User: I have a target and a starting minibinder of 85 residues, and I want to learn what makes a design better here. What is the target?
Target sequence: MHKKPTSCYCLKLRRTTGNLTRFYDKMLEPSEVTVSQYGLLLNISKAENGSLRELADMAELDRSTLARNIKPLIKKRLVCDTKADGARDSKLVLTRDGEKTLLQAAGLWSKAQEKIKEALGENGIIELEKMLKALEAL
Starting binder: MDVVAESLVRDDLPDAQKNAAHNSAKRHLRDPLRSGDPSLSPEQRERLREKLEILARPPEELTQAEKRALAEEVLRDDRRRRAAQ

Structure prediction before any mutation:
Amino acid sequence: MHKKPTSCYCLKLRRTTGNLTRFYDKMLEPSEVTVSQYGLLLNISKAENGSLRELADMAELDRSTLARNIKPLIKKRLVCDTKADGARDSKLVLTRDGEKTLLQAAGLWSKAQEKIKEALGENGIIELEKMLKALEAL
Amino acid sequence: MDVVAESLVRDDLPDAQKNAAHNSAKRHLRDPLRSGDPSLSPEQRERLREKLEILARPPEELTQAEKRALAEEVLRDDRRRRAAQ
């Protein structure tokens, strides 16, 4: 949909969200995780049990989507599943490399947050949050 | 674990990074107690419990002495786990 400006707010938001995600991913590049992967590592670090159910609830994703998103982190050895053989629920924990990556990514994420604040200003952030809350109430 | 221990004691880090280190330390020290790790002596188990009580408070409420004690325990427990491999 590359037509001249229609006032489709949904398409504008989707484009802006895509650009914003790309900006965060670029800022996080030295940590070698995306902003989405950083969020998963953070949730695992905060989790009480580390089960797929708990983590899916925290991320507001269904279990199958969460499981797919966790696989690359396990392959990178940032996360491991310490579930006993035959257990029904996963127990996901950060490895030592995962903890190191999380800390690095948190610092980079903080820099990305400051750039957004600089771009919008404090009043701009307040207005953005108001607009997002209004749209979520629809 | 050296990065986690350093991040626990530094005051010049962003809040997100301090909070991440705090959470990492809590999980690192909690896991061997929950699993019943046989390499822990009774004294080591009690020390871990004491540090987890400290970690129950947010980072901004901890003294520098408490932060140093947590960092030392994180490194001590990491060495214990490596030796038990």

Advisor: It is a DNA-binding transcriptional regulator of the MarR family, from Bacillota; the sequence may be one domain of it. MarR-family proteins typically control genes by binding DNA.

User: Where does the binder sit?

Advisor: Mostly on target helices. One patch is greasy, with Leu102, Leu103, Ala106 and Trp109. Around it lie charged Glu99, Lys100 and Arg96, and a polar edge at Ile44, Ser45, Ala47 and Glu48. Binder helix 2 does most of the work, helped by helices 1 and 4. Structures and outcomes here are all computed: a score on a predicted complex, not a lab assay, decides whether a candidate counts as better.

User: Take Arg27Ile+Arg30Lys first, both on binder helix 2. What do the old residues do?

Advisor: Arg27 hydrogen-bonds to the target backbone at Ile44 and Ala47, while Arg30 only grazes Ala47 and Glu48. The candidate is predicted to bind more weakly, so the starting design remains the baseline. The new side chains have no reliable placement. Isoleucine cannot make Arg27's side-chain hydrogen bonds, which may explain the drop, though the two replacements are not separated.

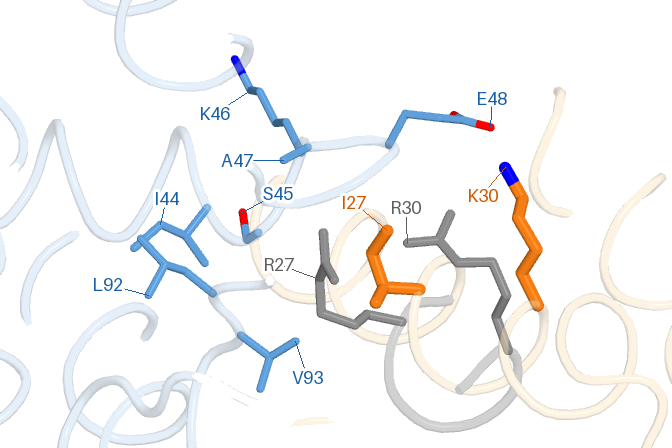
Arg27Ile+Arg30Lys near target residues Ile44, Ser45, Ala47 and Glu48, with the old side chains gray, the new ones orange and the target blue. In every panel, a dashed line is a polar contact in that particular model; the description keeps to bonds found in a majority of the models.

User: What about Pro14Leu+Ala16Gly? Pro14 is in a loop, and Ala16 is on helix 2.

Advisor: In the baseline, Pro14 rests against target Ser110 and Ala16 against Trp109. This pair is predicted to weaken binding, and the baseline is unchanged. No dependable new contacts can be read. Glycine removes the small methyl group facing Trp109 and tends to loosen helices, a possible reason, but leucine's share is unknown.

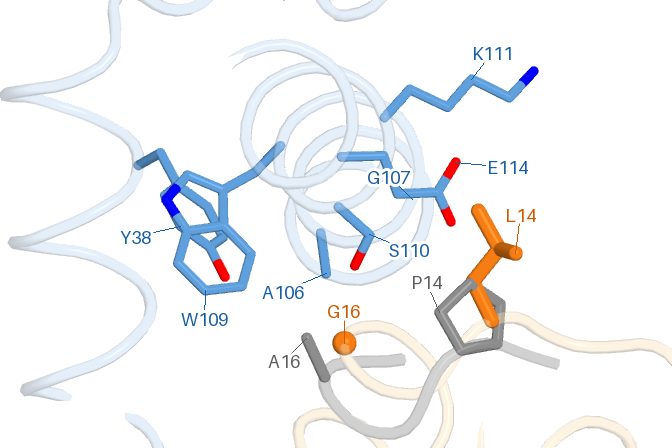
Pro14Leu+Ala16Gly beside target residues Tyr38, Ala106, Trp109 and Ser110.

User: Next, Ser24Leu+Arg34Gln, again on helix 2. Arg34 looks valuable.

Advisor: It has a salt bridge with target Glu48 and a hydrogen bond to that residue's backbone. Ser24 merely brushes Glu99 and Leu102. Even so, the candidate is predicted to bind much more tightly and becomes the baseline. Leu24 now nestles against Ser45, Glu99, Leu102 and Leu103, while Gln34 has only a marginal contact with Glu48. Binder His28 also gains a hydrogen bond to Glu99. Burying a greasy side chain against the two leucines probably helps, though the pair was changed together.

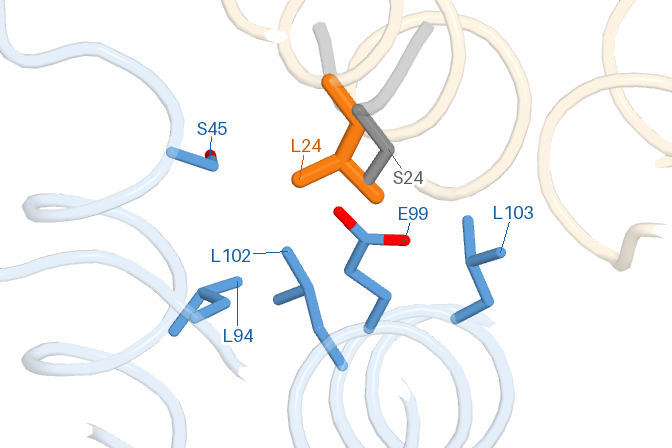
Ser24Leu in the close-up, with target residues Ser45, Leu94, Glu99, Leu102 and Leu103.

User: Does Gln17Ile+Leu24Ala work on that baseline?

Advisor: Gln17 lies against target Leu103, and Leu24 has the contacts just described. Together the replacements are predicted to weaken binding greatly, so the baseline stays. Neither new side chain is placed with confidence. Alanine offers far less greasy surface than leucine, a likely contributor; the effect of Ile17 cannot be separated.

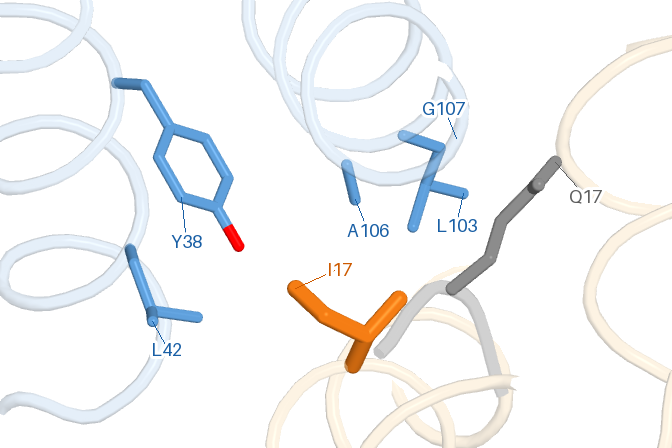
Gln17Ile near target residues Tyr38, Leu42, Leu103, Ala106 and Gly107.

User: And Gln17Phe+Leu24Lys, at the same two positions?

Advisor: The old contacts are the same: Gln17 on Leu103, Leu24 in its greasy setting. This candidate, too, is predicted to bind much more weakly and is set aside. Its interface is unresolved. Lysine would bring a charge to a place lined by Leu102 and Leu103, which plausibly costs binding, but Phe17 may also contribute.

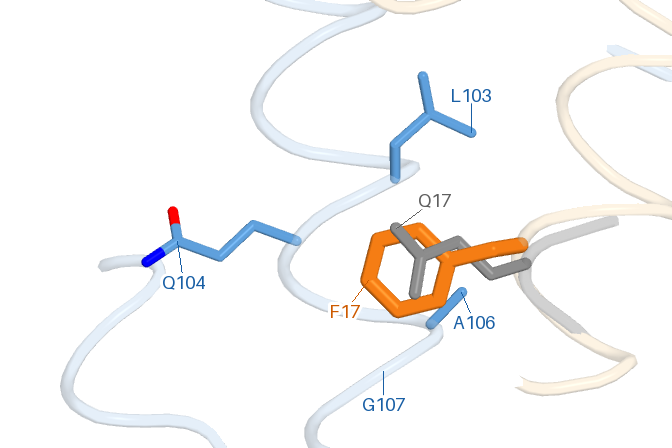
Gln17Phe, with the variant laid onto the earlier design's pose, near target residues Leu103, Gln104, Ala106 and Gly107.

User: Now the other end: Asp2Glu+Ser7Tyr. Asp2 is in the loop before helix 1, and Ser7 is on that helix.

Advisor: Both old residues touch the target only lightly, Asp2 at Arg96 and Ser7 at Leu103. Predicted binding is essentially unchanged, and the baseline is kept. Tyr7 does settle against Leu103, but Glu2 has no steady contact and Val3 loses Lys100. Gln17 trades its packing on Leu103 for a hydrogen bond to that residue's backbone and contacts with Ala106 and Gly107. Gains and losses may roughly cancel.

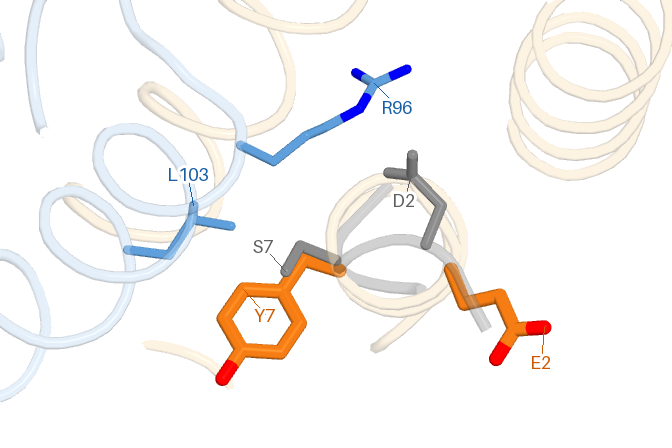
Asp2Glu+Ser7Tyr near target residues Arg96 and Leu103.

User: How does Leu24Glu+Arg30Val fare?

Advisor: Leu24 packs against Ser45, Glu99, Leu102 and Leu103; Arg30 only skims Ala47 and Glu48. The pair is predicted to weaken binding by a wide margin, leaving the baseline in place. The model does not settle on new contacts. Glu24 would put a negative charge near target Glu99 and among leucines, a poor match that may account for much of the loss.

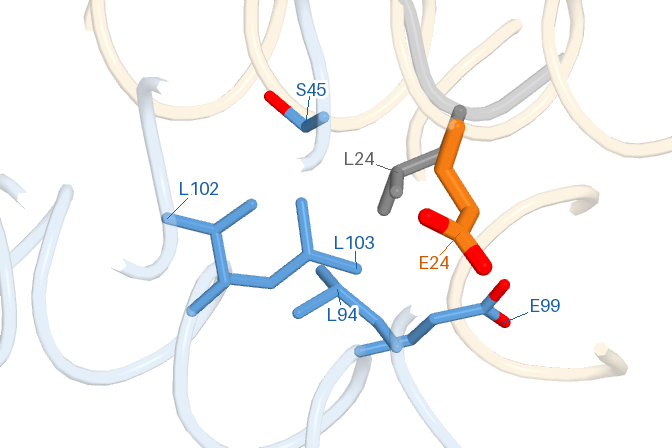
Leu24Glu, with the variant laid onto the earlier design's pose, near target residues Ser45, Leu94, Glu99, Leu102 and Leu103.

User: Try Gln17Phe+Gln34Pro.

Advisor: Gln17 covers part of Leu103, while Gln34 has just a slight contact with Glu48. The candidate is predicted to bind far more weakly, and the baseline does not move. No trustworthy contacts replace the old ones. Proline generally disrupts a helix when placed within it, so Pro34 could be harmful despite the weak contact there; Phe17 remains a second suspect.

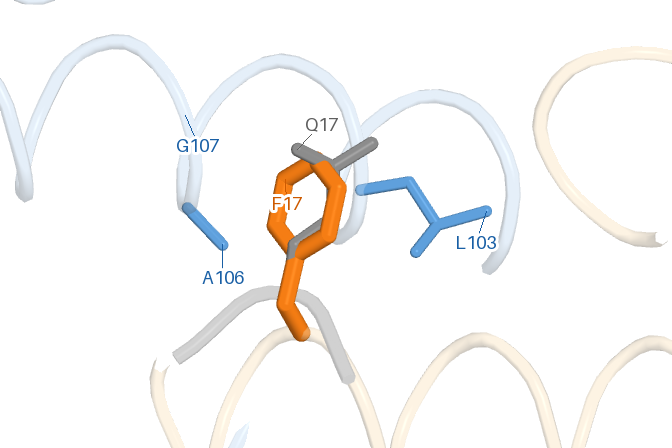
Gln17Phe near target residues Leu103, Ala106 and Gly107.

User: Then Pro14Leu+Gln17Leu, two greasy replacements?

Advisor: They replace Pro14's contact with Ser110 and Gln17's with Leu103. Binding is predicted to be much weaker, so neither is carried forward. The new placements are uncertain, and contacts cannot explain the size of the drop. One possibility is that leucine gives up Gln17's polar group without a suitable greasy pocket in return.

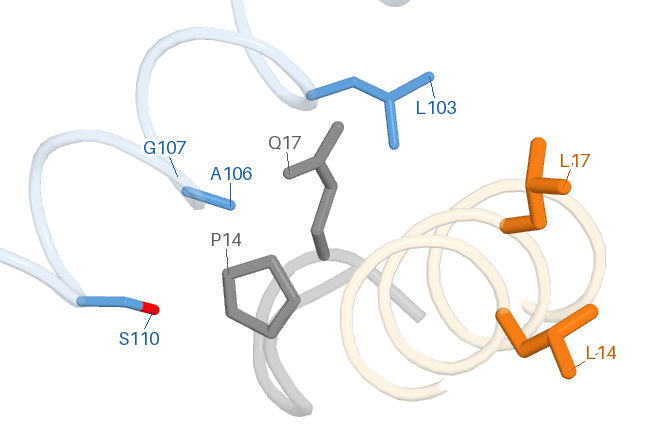
Pro14Leu+Gln17Leu, with the variant laid onto the earlier design's pose, near target residues Leu103, Ala106, Gly107 and Ser110.

User: What happens with Asp2Leu+Val3Asp?

Advisor: Asp2 lightly touches Arg96, and Val3 packs on Lys100 and Leu103. The swap is predicted to weaken binding strongly; the baseline stands. The binder shifts, Asp3 keeps only a faint contact with Leu103, and Leu2 has none that is steady. Contacts from Gln17, Leu24 and Arg27 are lost too. A charged aspartate is a poor partner for Leu103, which may be part of the cause.

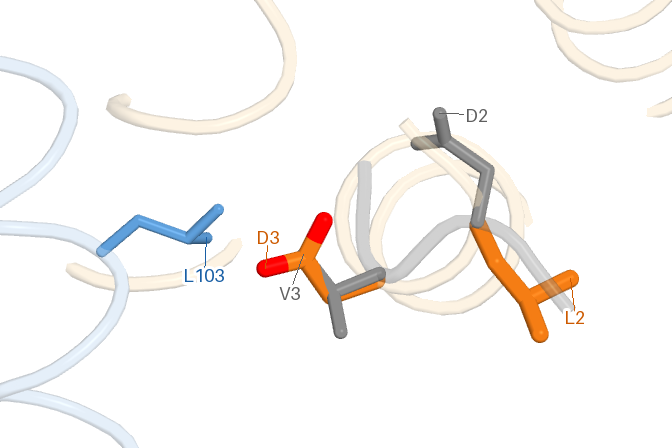
Asp2Leu+Val3Asp, with the old binder laid onto the new pose, near target residue Leu103.

User: Back to helix 2: His28Arg+Asp31Glu?

Advisor: His28 hydrogen-bonds to and packs on target Glu99; Asp31 has no steady contact. This candidate is predicted to bind more tightly, and it is the new baseline. Arg28 forms a salt bridge with Glu99 and packs on Arg96, despite sharing its positive charge. Glu31 still lacks a steady contact. The charge pairing with Glu99 is the likeliest benefit, though Glu31 came along with it.

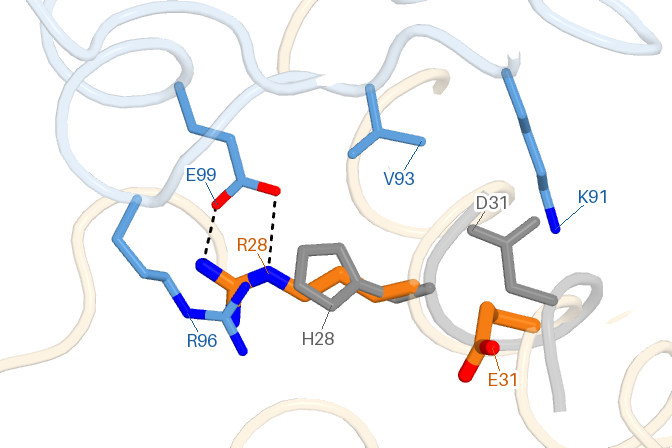
His28Arg+Asp31Glu near target residues Lys91, Val93, Arg96 and Glu99.

User: Could Ala16Ile+Ala21Leu fill more space?

Advisor: Ala16 sits on Trp109, and Ala21 barely meets Leu103. The larger pair does make more contact at its own positions: Ile16 reaches Ala106 as well as Trp109, and Leu21 packs on Leu103. Yet it is predicted to bind much more weakly, so the baseline is retained. Val4 loses Glu99, Ala20 loses Leu102, and Gln17 moves from Leu103 to Gly107. The added bulk may disturb neighbours that already fit.

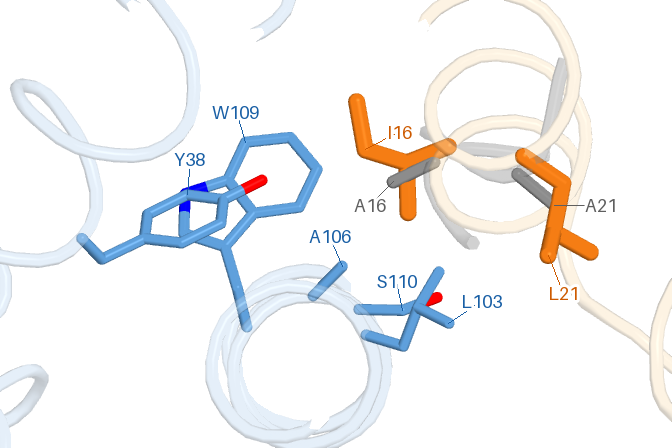
Ala16Ile+Ala21Leu near target residues Tyr38, Leu103, Ala106, Trp109 and Ser110.

User: And Ala21Asp+Leu24Pro?

Advisor: Ala21 has its slight contact with Leu103; Leu24 now packs on Glu99, Leu102 and Leu103. Predicted binding falls sharply, and the candidate is dropped. Its contacts are not resolved. Proline within helix 2 and a charge near Leu103 are both plausible problems, with no way to divide the blame.

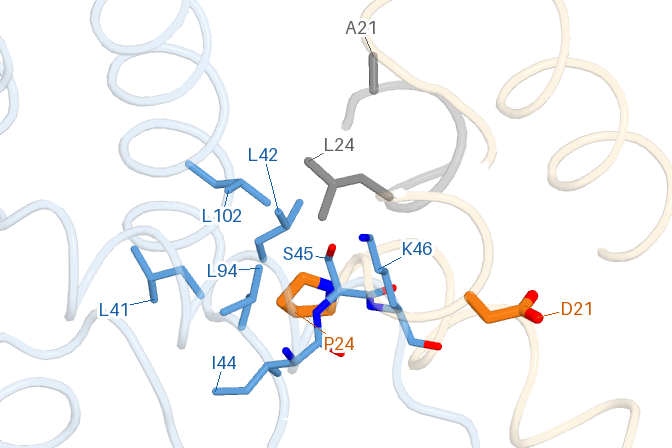
Ala21Asp+Leu24Pro, with the variant laid onto the earlier design's pose, near target residues Leu42, Ile44, Ser45, Leu94 and Leu102.

User: Now Ala16Ile+Arg27Asn.

Advisor: Ala16 rests on Trp109. Arg27 packs on Ser45 and hydrogen-bonds to the backbone of Ala47. The pair is predicted to bind about as tightly as the baseline, which is kept. Ile16 again adds Ala106, while Asn27 hydrogen-bonds to the backbone of Ser45 instead. Asparagine is shorter but still polar, which may be why this edge tolerates it.

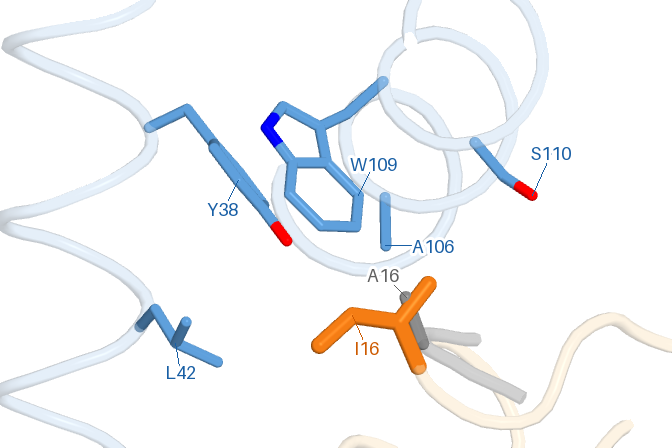
Ala16Ile near target residues Tyr38, Leu42, Ala106, Trp109 and Ser110.

User: Would Val4Ile+Ala16Glu do anything?

Advisor: Val4 packs on Glu99, and so does Ile4. Ala16's contact with Trp109 also survives in Glu16, which adds a hydrogen bond to Tyr38. Still, the candidate is predicted to weaken binding, and the baseline remains. The contacts do not explain this; a charge held against the aromatic Trp109 might carry a cost.

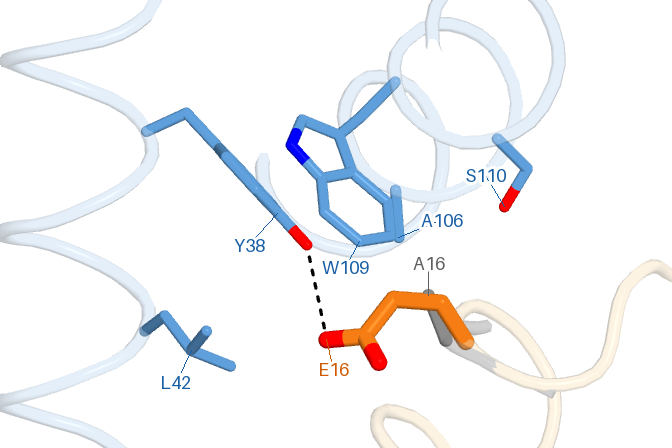
Ala16Glu near target residues Tyr38, Leu42, Ala106, Trp109 and Ser110.

User: Arg81 on helix 4 lies near target Arg96. What about Leu24His+Arg81Glu?

Advisor: Those like charges make Arg81Glu look reasonable, but Leu24 gives up its packing on Glu99, Leu102 and Leu103. Overall, binding is predicted to be far weaker, so both replacements are left out. No new pairing is confidently seen. Histidine is more polar than leucine and probably suits the greasy surroundings less well; Glu81 cannot be judged alone.

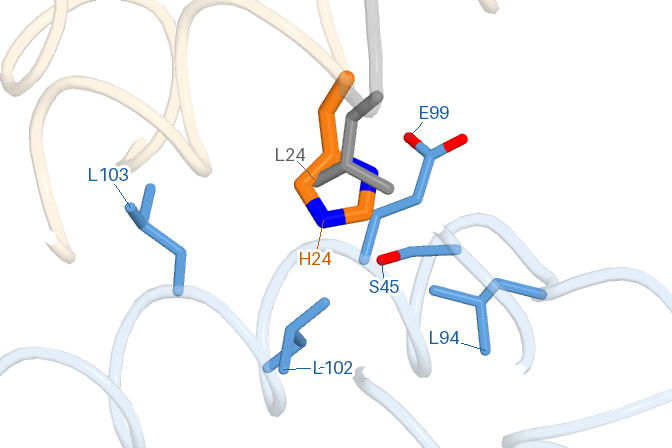
Leu24His near target residues Ser45, Leu94, Glu99, Leu102 and Leu103.

User: Consider Ala20Phe+Ala21Thr.

Advisor: Ala20 packs on Leu102, and Ala21 just reaches Leu103. The replacements are predicted to weaken binding severely, and the baseline holds. The model offers no clear new arrangement. Phenylalanine is much larger than alanine and may not fit the close contact with Leu102, but Thr21 could matter too.

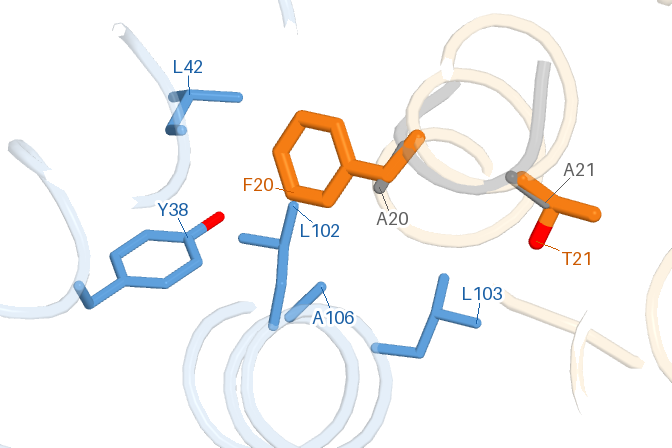
Ala20Phe+Ala21Thr near target residues Tyr38, Leu42, Leu102, Leu103 and Ala106.

User: And Pro14Ser+Arg27Gln?

Advisor: Pro14 packs on Ser110; Arg27 packs on Ser45 and hydrogen-bonds to Ala47's backbone. This candidate is predicted to strengthen binding and replaces the baseline. Ser14 hydrogen-bonds to Ser110, while Gln27 does so to the backbone of Ile44, Ser45 and Ala47. Arg30 also gains a salt bridge with Glu48. Small polar side chains seem to suit these spots, though their shares are not separated.

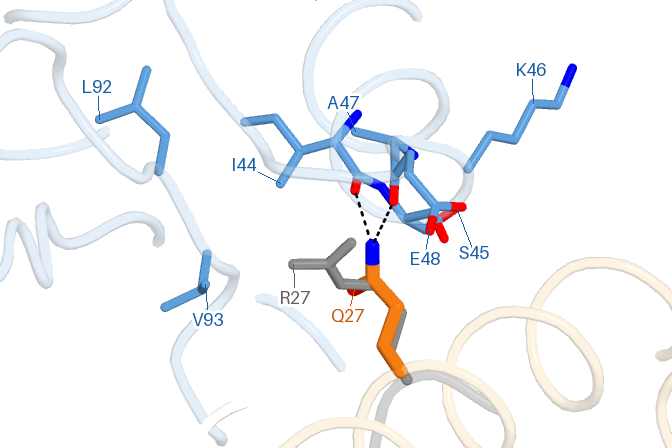
Arg27Gln near target residues Ile44, Ser45, Ala47 and Glu48.

User: Which design is best overall, then?

Advisor: That last one. It carries Pro14Ser, Ser24Leu, Arg27Gln, His28Arg, Asp31Glu and Arg34Gln, and is predicted to bind much more tightly than the start.
Final binder: MDVVAESLVRDDLSDAQKNAAHNLAKQRLREPLQSGDPSLSPEQRERLREKLEILARPPEELTQAEKRALAEEVLRDDRRRRAAQ

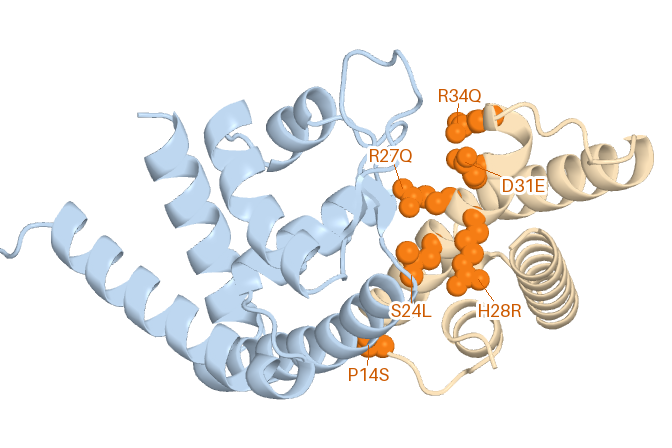
The whole final complex, with the target pale blue, the binder pale orange and the side chains that differ from the start as orange spheres.

User: What does this target want from a binder?

Advisor: The predictions favor a greasy centre on helix 2 with polar and charged residues around it. Leucine at 24 has the strongest case: alanine, lysine, glutamate, proline and histidine all coincide with large predicted losses, though always beside another replacement. Keep small alanines at 20 and 21. Alanine also serves at 16 against Trp109; isoleucine there brings no predicted gain, and glycine and glutamate appear in weaker pairs.

Keep Gln17, since isoleucine, leucine and phenylalanine all appear in much weaker candidates. At 27, favor a polar side chain that can reach the target backbone: glutamine is in the best design, asparagine in a neutral pair, isoleucine in a weaker one. Serine suits 14 better than leucine, as far as paired changes can show.

For charge, put arginine at 28 to meet Glu99, and keep Arg30 near Glu48. In the final model Glu31 also pairs with Lys91, and Asp78 with Arg96. On helix 1, keep Val3 greasy; aspartate there accompanies a large predicted loss. Avoid charge in the leucine patch, proline inside helix 2, and extra bulk where alanine already fits. More contacts alone do not guarantee a better prediction.